Minibinder variants against bacterial 7,8-dihydroneopterin aldolase

Target, 7,8-dihydroneopterin aldolase: MSDVIEIRGLRVSAIVGVLPEERDREQPLVIDLDLERPFGASATSDDVASTTNYAVVLALVESIVIEGRFQLLETLAHRAARAVLDFDHDIVWVRLRAHKVRPPVPQDVATLGVSCTLHRDT

Starting minibinder, 89 residues: SARRLNRSLHILEAYVIDAAKSNPPAGPVRGLRELAGNMLRSAKRLLRQAEAAGDEEAVRISRENIRIAKRTLRILKRLKERVERRLRQ

Predicted complex (target, then binder):
């Protein structure tokens, strides 16, 4: 049985990308995060500690994305997912999706992004 | 924004003070130190922006944010040293 925490639509304004205009101007990103961890202690305590953990995880992801000023979405996704996995030892795996809301491509695409999945001991 | 960062720093500091009452593993301590360090950098950047804009409220909040982040990092440094002592046993 698998308990998954789902976070959808974390919006972050950040410097990311290799294009000159991307290096000079923040762009909107949307980040989705899935993590498998047992609900055990949280479910028993009905519970404020579970809320606090999610707030810290979201702040951690946001801080990495903003302060990293990454060139590649792949790097952003891997670094953020690794930080989440390392932060909470009960997490079995993390999937982080990051995408550009306004992709800098001539094709008409809704979004353009990456997905990084890390398992404990990967 | 400076106000959003202030709310996040208060949450972080509360979490860190509570964590310091226990013996957390090294991973969580590293994560909290990375977060606090990033928030300090953000607070310093927001201070520069607020000063350039003449936004006195944002200046005051950003200075408070720097104080909270530095205070939190001091707690985390002691916690890191405690974790490291345990691992050397």
């Amino acid at each position: 049985m698998s308990d998954v925490i789902e976070i959808r639509g974390l919006r972050v304004s950040a410097i990311v990308g290799v294009l000159p205009e991307e290096r000079d101007r923040e762009q909107p990103l949307v980040i989705d995060l899935d993590l498998e961890r047992p609900f055990g202690a949280s479910a028993t305590s009905d519970d404020v500690a579970s809320t606090t953990n999610y707030a810290v995880v979201l702040a951690l992801v946001e801080s990495i994305v903003i302060e990293g000023r990454f060139q590649l979405l792949e790097t952003l996704a891997h670094r953020a997912a690794r930080a989440v996995l390392d932060f909470d030892h009960d997490i079995v795996w993390v999937r982080l999706r990051a995408h550009k809301v306004r992709p800098p491509v001539p094709q008409d695409v809704a979004t353009l992004g990456v997905s990084c999945t890390l398992h404990r001991d990967t | 924004s400076a106000r959003r960062l202030n709310r996040s720093l208060h949450i972080l500091e509360a979490y860190v003070i509570d964590a310091a009452k226990s013996n957390p593993p090294a991973g969580p301590v590293r994560g909290l130190r990375e977060l606090a360090g990033n928030m300090l950098r953000s607070a310093k950047r927001l201070l520069r922006q607020a000063e350039a804009a003449g936004d006195e409220e944002a200046v005051r909040i950003s200075r408070e944010n720097i104080r909270i982040a530095k205070r939190t990092l001091r707690i985390l440094k002691r916690l890191k040293e405690r974790v490291e002592r345990r691992l050397r046993q």

The site lay mostly on target helices, with a hydrophobic patch (Val56, Ala59, Leu60, Phe87) and several acidic residues (Glu62, Glu67, Asp86). In the starting binder, Tyr15 of helix 1 and Leu32 and Leu35 of helix 2 covered the patch. Further along helix 2, Asn38, Ser42 and Arg45 met target Glu67, while binder Arg4 paired with target Glu62 and binder Pro25, in a loop, rested against target His89. Nothing was measured in an assay: all structures and effects on binding were a model's predictions.

1. With p.Gly31Val, in helix 2, predicted binding was far stronger than for the starting design. Glycine had only grazed target Leu60 and Phe87, whereas valine packed against both and against Asp86. The branched side chain probably filled a gap over the hydrophobic patch, and replacing a flexible glycine may also have steadied the helix. Elsewhere, binder Ile11 gained contact with target Ala55, and binder Glu34 lost contact with target Ile64. This candidate became the running best.

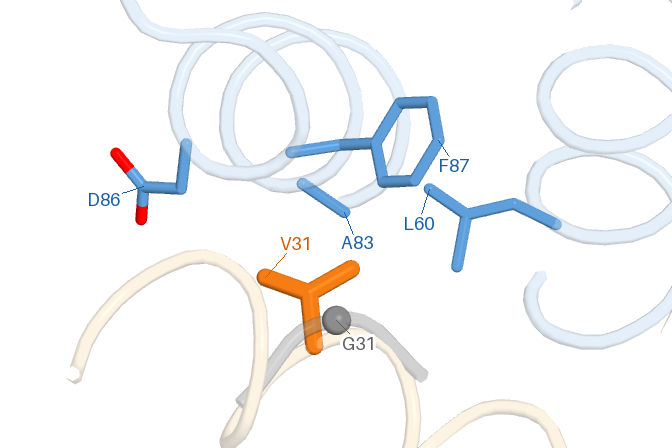
Close-up of p.Gly31Val, with the old residue in gray, the new one in orange and target Leu60, Ala83, Asp86 and Phe87 in blue. Here and below, any dashes link polar atoms that lie close in one sampled model; the text follows the consensus of the predictions, so the two can differ.

2. The substitution p.Gly27Asp, early in helix 2, was predicted to be very harmful. Gly27 had lain just within reach of target Asp86, and with aspartate there the model could not place the binder reliably. Repulsion between the carboxylates was one possible cause, though there was no dependable structure to check it against. The running best was unchanged.

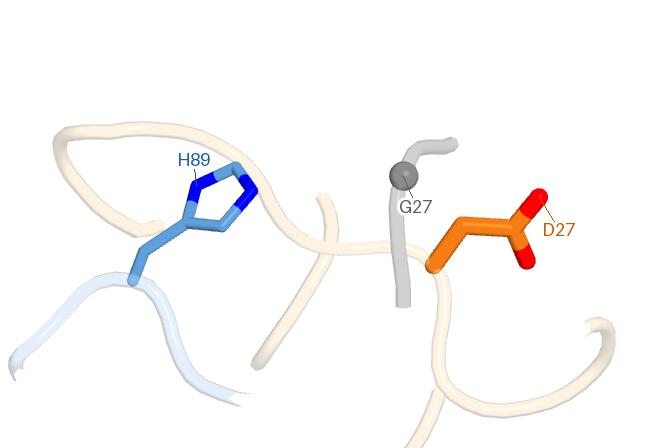
The p.Gly27Asp variant laid onto the earlier design's pose, with target His89.

3. Combining p.Gly27Asp with its neighbour p.Pro28Gln gave a candidate expected to be a stronger binder. Pro28 had leaned on target Phe87 and His89; glutamine kept the Phe87 contact and added a hydrogen bond to that residue's backbone, which proline cannot donate. Binder Asp27 lay against target Asp86 despite their like charges, and binder Val31 reached target Ala83. Since p.Gly27Asp alone had fared so badly, the rescue pointed to p.Pro28Gln, although that substitution was never tried by itself. Both were carried forward.

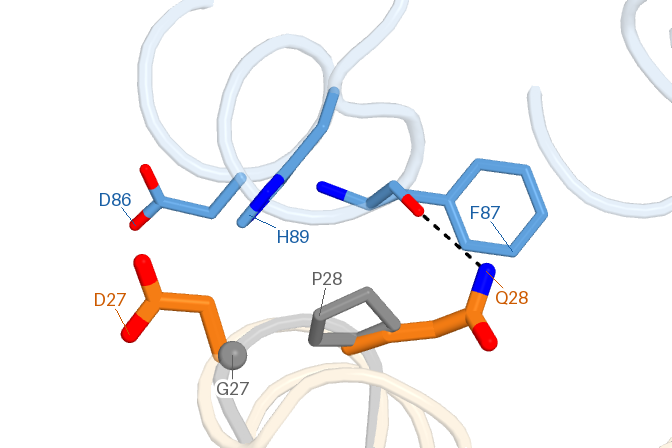
Substitutions p.Gly27Asp and p.Pro28Gln, with target Asp86, Phe87 and His89.

4. The modelled interface deteriorated with p.Asn38Asp, in helix 2. Asparagine had hydrogen-bonded to target Ser63 and fitted against both Ser63 and Glu67. Aspartate kept the hydrogen bond but lost the packing on Ser63, and it set a negative charge beside Glu67, a likely source of repulsion. Binder Val31 also lost touch with target Ala83.

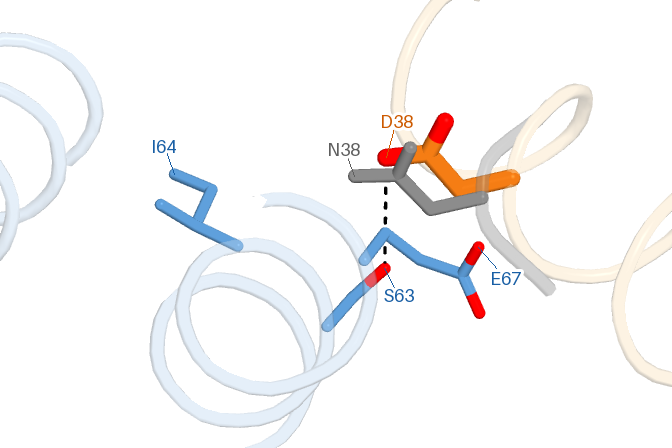
Close-up of p.Asn38Asp, with target Ser63, Ile64 and Glu67.

5. At the same position, p.Asn38Ile made predicted binding weaker. Isoleucine still lay against target Ser63 and Glu67 but could not hydrogen-bond to the serine. Binder Tyr15 traded packing on target Asn53 for a hydrogen bond, and binder Val31 and Leu35 lost target Ala83 and Ala59, respectively. Together, the two substitutions suggested that position 38 suited a polar but uncharged side chain, and Asn38 stayed.

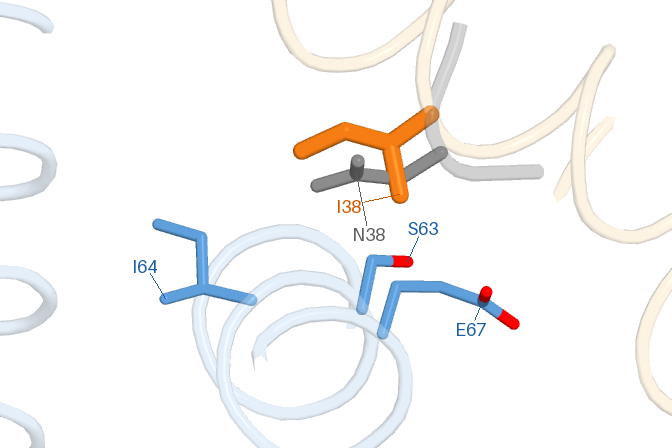
Close-up of p.Asn38Ile, with target Ser63, Ile64 and Glu67.

6. The candidate carrying p.Tyr15Trp, in helix 1, was far less likely to bind, by the model. Tyrosine had nestled against target Asn53, Val56 and Phe87. Tryptophan kept the last two contacts, hydrogen-bonded to Asn53 and reached target Thr52. Binder Arg41 gained a salt bridge to target Glu67, while binder Val31 lost target Ala83. These contacts did not explain so large a setback, though the bulkier ring may have fitted with strain. Tyr15 was retained.

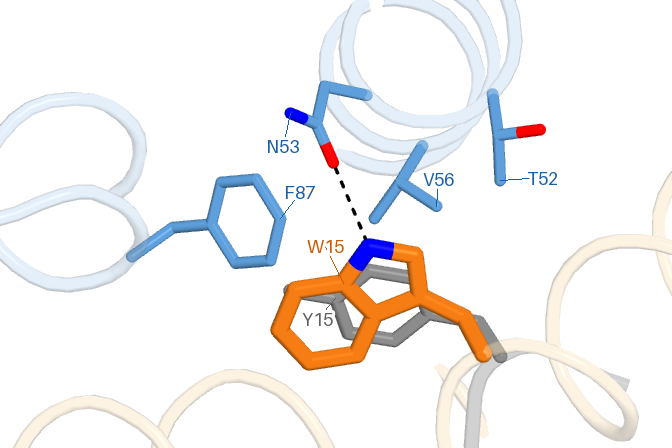
Substitution p.Tyr15Trp, with target Thr52, Asn53, Val56 and Phe87.

7. The substitution p.Asp27His was predicted to be harmful. It removed the like charge beside target Asp86, and histidine settled against target His89 instead. However, binder Pro25 lost its own contact with His89, binder Arg30 lost a salt bridge to Asp86, and binder Val31 lost target Ala83. A new hydrogen bond from binder Arg4 to the backbone of target Arg11 apparently did not compensate. Disturbing the neighbours seemed to cost more than relieving the repulsion gained, and Asp27 remained.

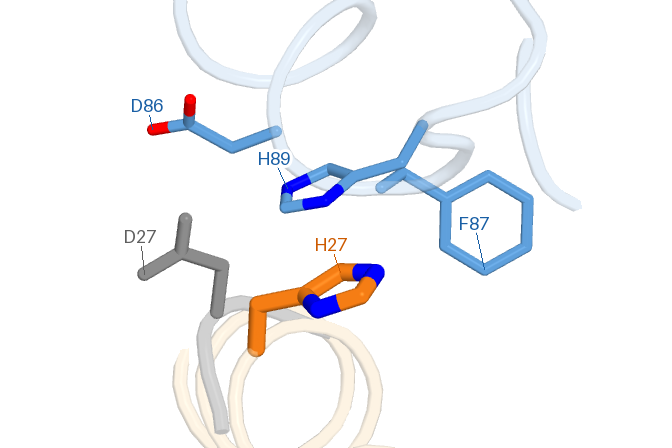
Close-up of p.Asp27His, with target Asp86, Phe87 and His89.

8. With p.Arg41Val, in helix 2, the candidate was expected to be a weaker binder. Both side chains made only glancing contact with target Glu67, and the only contact lost was between binder Val31 and target Ala83, so the structure explained little. Removing a positive charge near Glu67, or valine's poorer fit to a helix, could have contributed. Arg41 was kept.

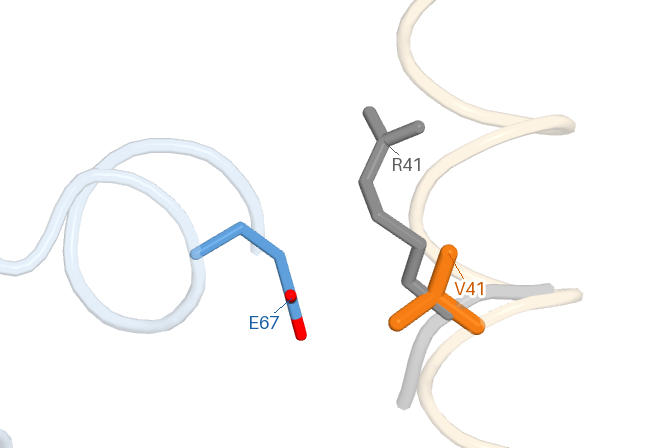
Substitution p.Arg41Val, with target Glu67.

9. Predicted binding was weaker when p.Ala19Met, in helix 1, was paired with p.Ser42Leu, in helix 2. Position 19 had no lasting contact with the target before or after. Ser42 had hydrogen-bonded to target Glu67, and leucine offered nothing in its place. Packing also lapsed between binder Asn38 and target Ser63, and between binder Val31 and target Ala83. The lost hydrogen bond was a plausible cause, but the two substitutions were not tried separately, and neither was kept.

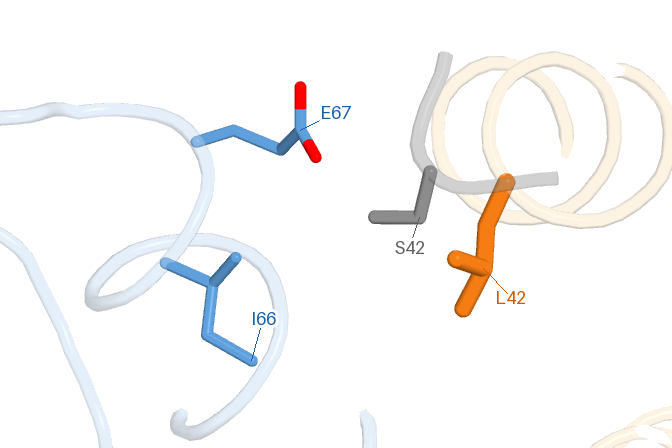
Close-up of p.Ser42Leu, with target Ile66 and Glu67.

10. The helix 2 pair p.Leu32Tyr and p.Arg45Gln left the candidate much less likely to bind, by the model. Leu32 had pressed against target Phe87, and Arg45 had formed a salt bridge with target Glu67; after the change, no trustworthy arrangement of the complex emerged. Tyrosine may have crowded the hydrophobic patch, and glutamine lacked the charge for a salt bridge, but their shares of the damage were unknown. The running best stood.

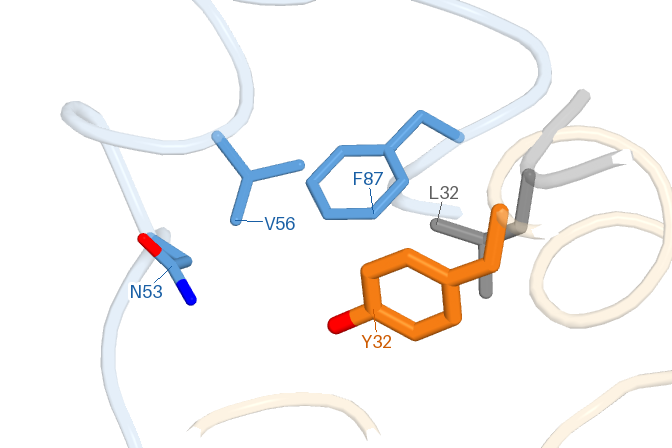
Substitution p.Leu32Tyr, with target Asn53, Val56 and Phe87.

11. The substitution p.Gln28Glu was predicted to be harmless, leaving the candidate about level with the running best. Glutamate stayed against target Phe87 but gave up the hydrogen bond to its backbone. That bond therefore seemed dispensable, and the earlier benefit at position 28 may have owed more to packing or to the removal of proline. Gln28 stayed in place.

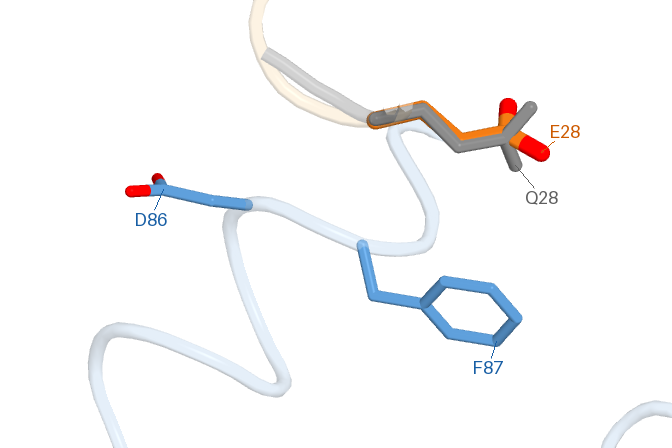
Close-up of p.Gln28Glu, with target Asp86 and Phe87.

12. With p.Val31Ala, the modelled interface deteriorated. Valine had spanned target Leu60, Ala83, Asp86 and Phe87, whereas alanine's lone methyl group reached only Phe87. This agreed with the first candidate: both glycine and alanine appeared too small to fill the space. Val31 was retained.

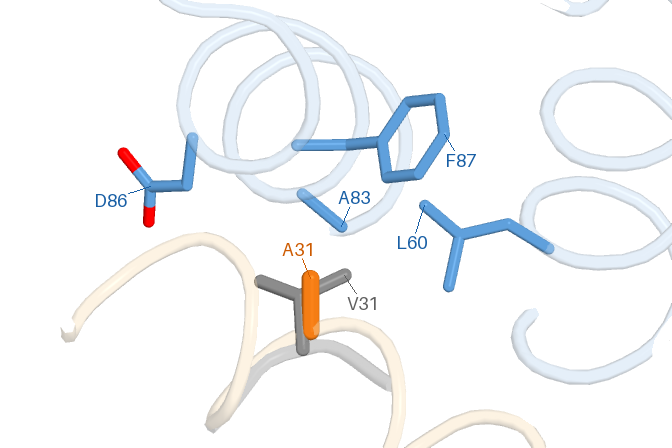
Substitution p.Val31Ala, with target Leu60, Ala83, Asp86 and Phe87.

13. The candidate carrying p.Leu12Val, in helix 1, was more likely to bind, by the model. Leucine had made no consistent contact with the target, and valine merely brushed target Ala59, too little to account for the gain. The shorter side chain may have let the binder's helices settle more comfortably over the site. This candidate became the running best.

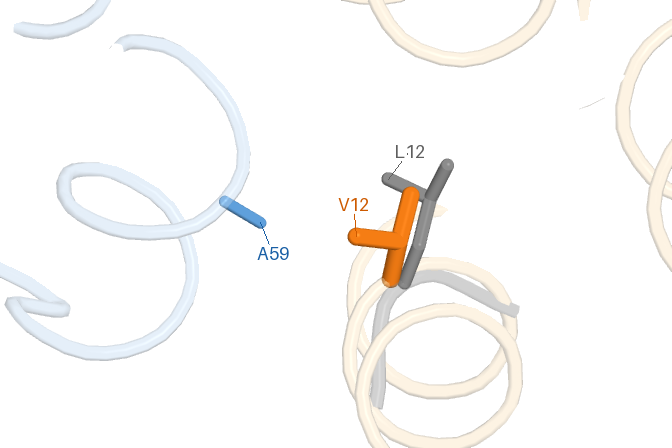
Close-up of p.Leu12Val, with target Ala59.

14. Predicted binding was weaker with p.Arg45Ile, in helix 2. The salt bridge to target Glu67 disappeared, and isoleucine found no stable partner on the target. Binder Gln28 gained a backbone-to-backbone hydrogen bond with target Asp86, apparently too little to make up for it. Here position 45 was changed alone, which supported the value of a long, positive side chain facing Glu67. Arg45 was kept.

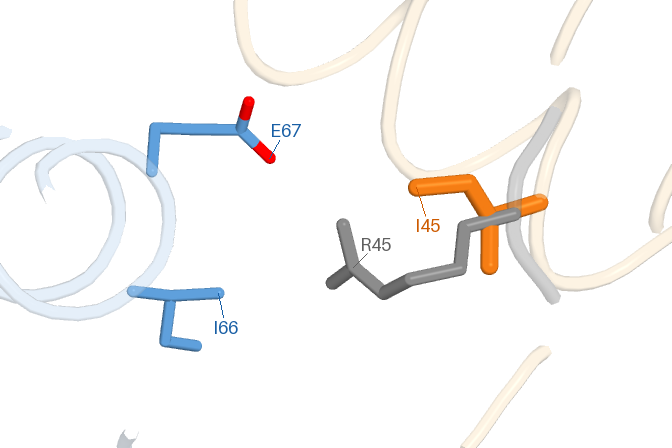
Substitution p.Arg45Ile, with target Ile66 and Glu67.

15. Together, p.Arg30Asn and p.Leu35Val, both in helix 2, left predicted binding about the same. Asparagine gave up the salt bridge from binder Arg30 to target Asp86, and valine kept target Leu60 but no longer reached Ala59. Binder Val31 also lost its packing against target Leu60 and Phe87. The contacts did not explain why these losses cost so little, and opposing effects of the two substitutions could not be excluded. Neither was carried forward.

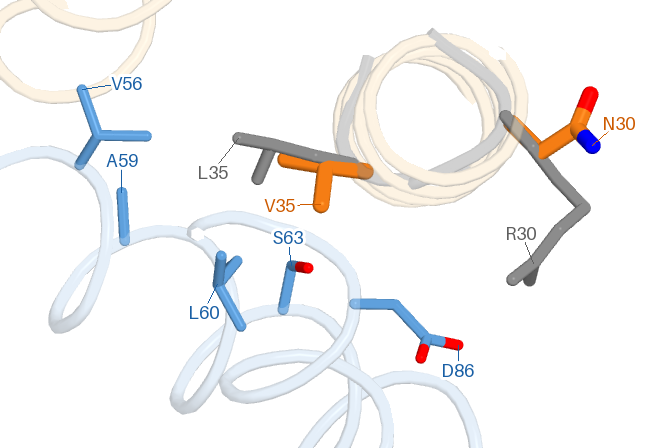
Substitutions p.Arg30Asn and p.Leu35Val, with target Val56, Ala59, Leu60, Ser63 and Asp86.

16. The modelled interface held about level with p.Ser42His. Serine had made hydrogen bonds to target Glu67, including one involving the backbone, whereas histidine rested against target Ile66. The new packing may have offset the lost bonds, unlike the earlier leucine, which had found no replacement contact. The running best kept Ser42.

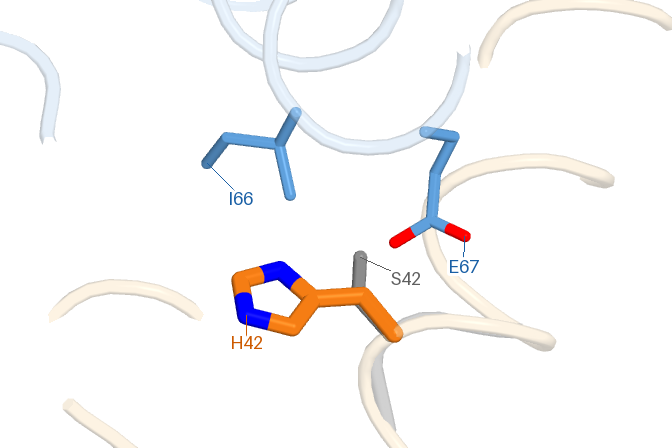
Close-up of p.Ser42His, with target Ile66 and Glu67.

The best design overall was candidate 13, which carried p.Leu12Val, p.Gly27Asp, p.Pro28Gln and p.Gly31Val. It was expected to be a far stronger binder than the starting design, and its interface was modelled with confidence.

Final sequence: SARRLNRSLHIVEAYVIDAAKSNPPADQVRVLRELAGNMLRSAKRLLRQAEAAGDEEAVRISRENIRIAKRTLRILKRLKERVERRLRQ

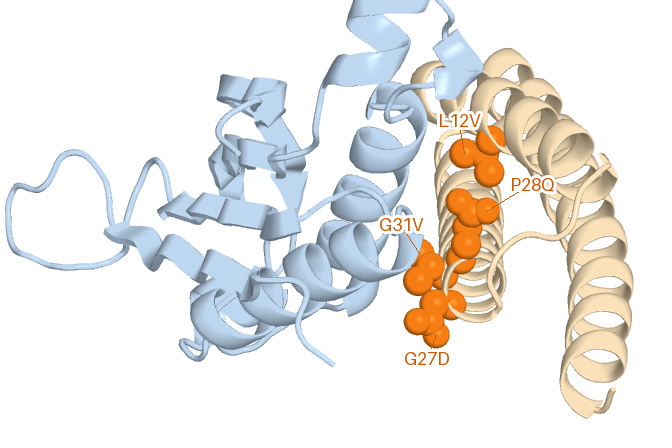
The whole final complex, with the target in pale blue, the binder in pale orange and side chains that differ from the start as orange spheres.

Over the target's hydrophobic patch, the predictions favored closely fitted side chains. Valine at binder position 31, lying across target Leu60, Ala83, Asp86 and Phe87, gave the clearest gain, and smaller residues did worse. Binder Tyr15 and Leu32 also enclosed Phe87, with Leu35 covering target Ala59 and Leu60. Extra bulk was no general remedy: tyrosine was much preferred to tryptophan at position 15, and valine was preferred to leucine at position 12.

Around target Ser63 and Glu67, the predictions favored a neutral hydrogen-bonding asparagine at binder position 38 and arginines at 41 and 45, both of which formed salt bridges to Glu67 in the final model. Binder position 42 accepted serine or histidine, and position 28 glutamine or glutamate. The choices to avoid, by the model, were an acidic or purely hydrophobic residue at 38, hydrophobic replacements for those two arginines, histidine in place of Asp27, Asp27 with proline still at 28, and the combination of Tyr32 with Gln45.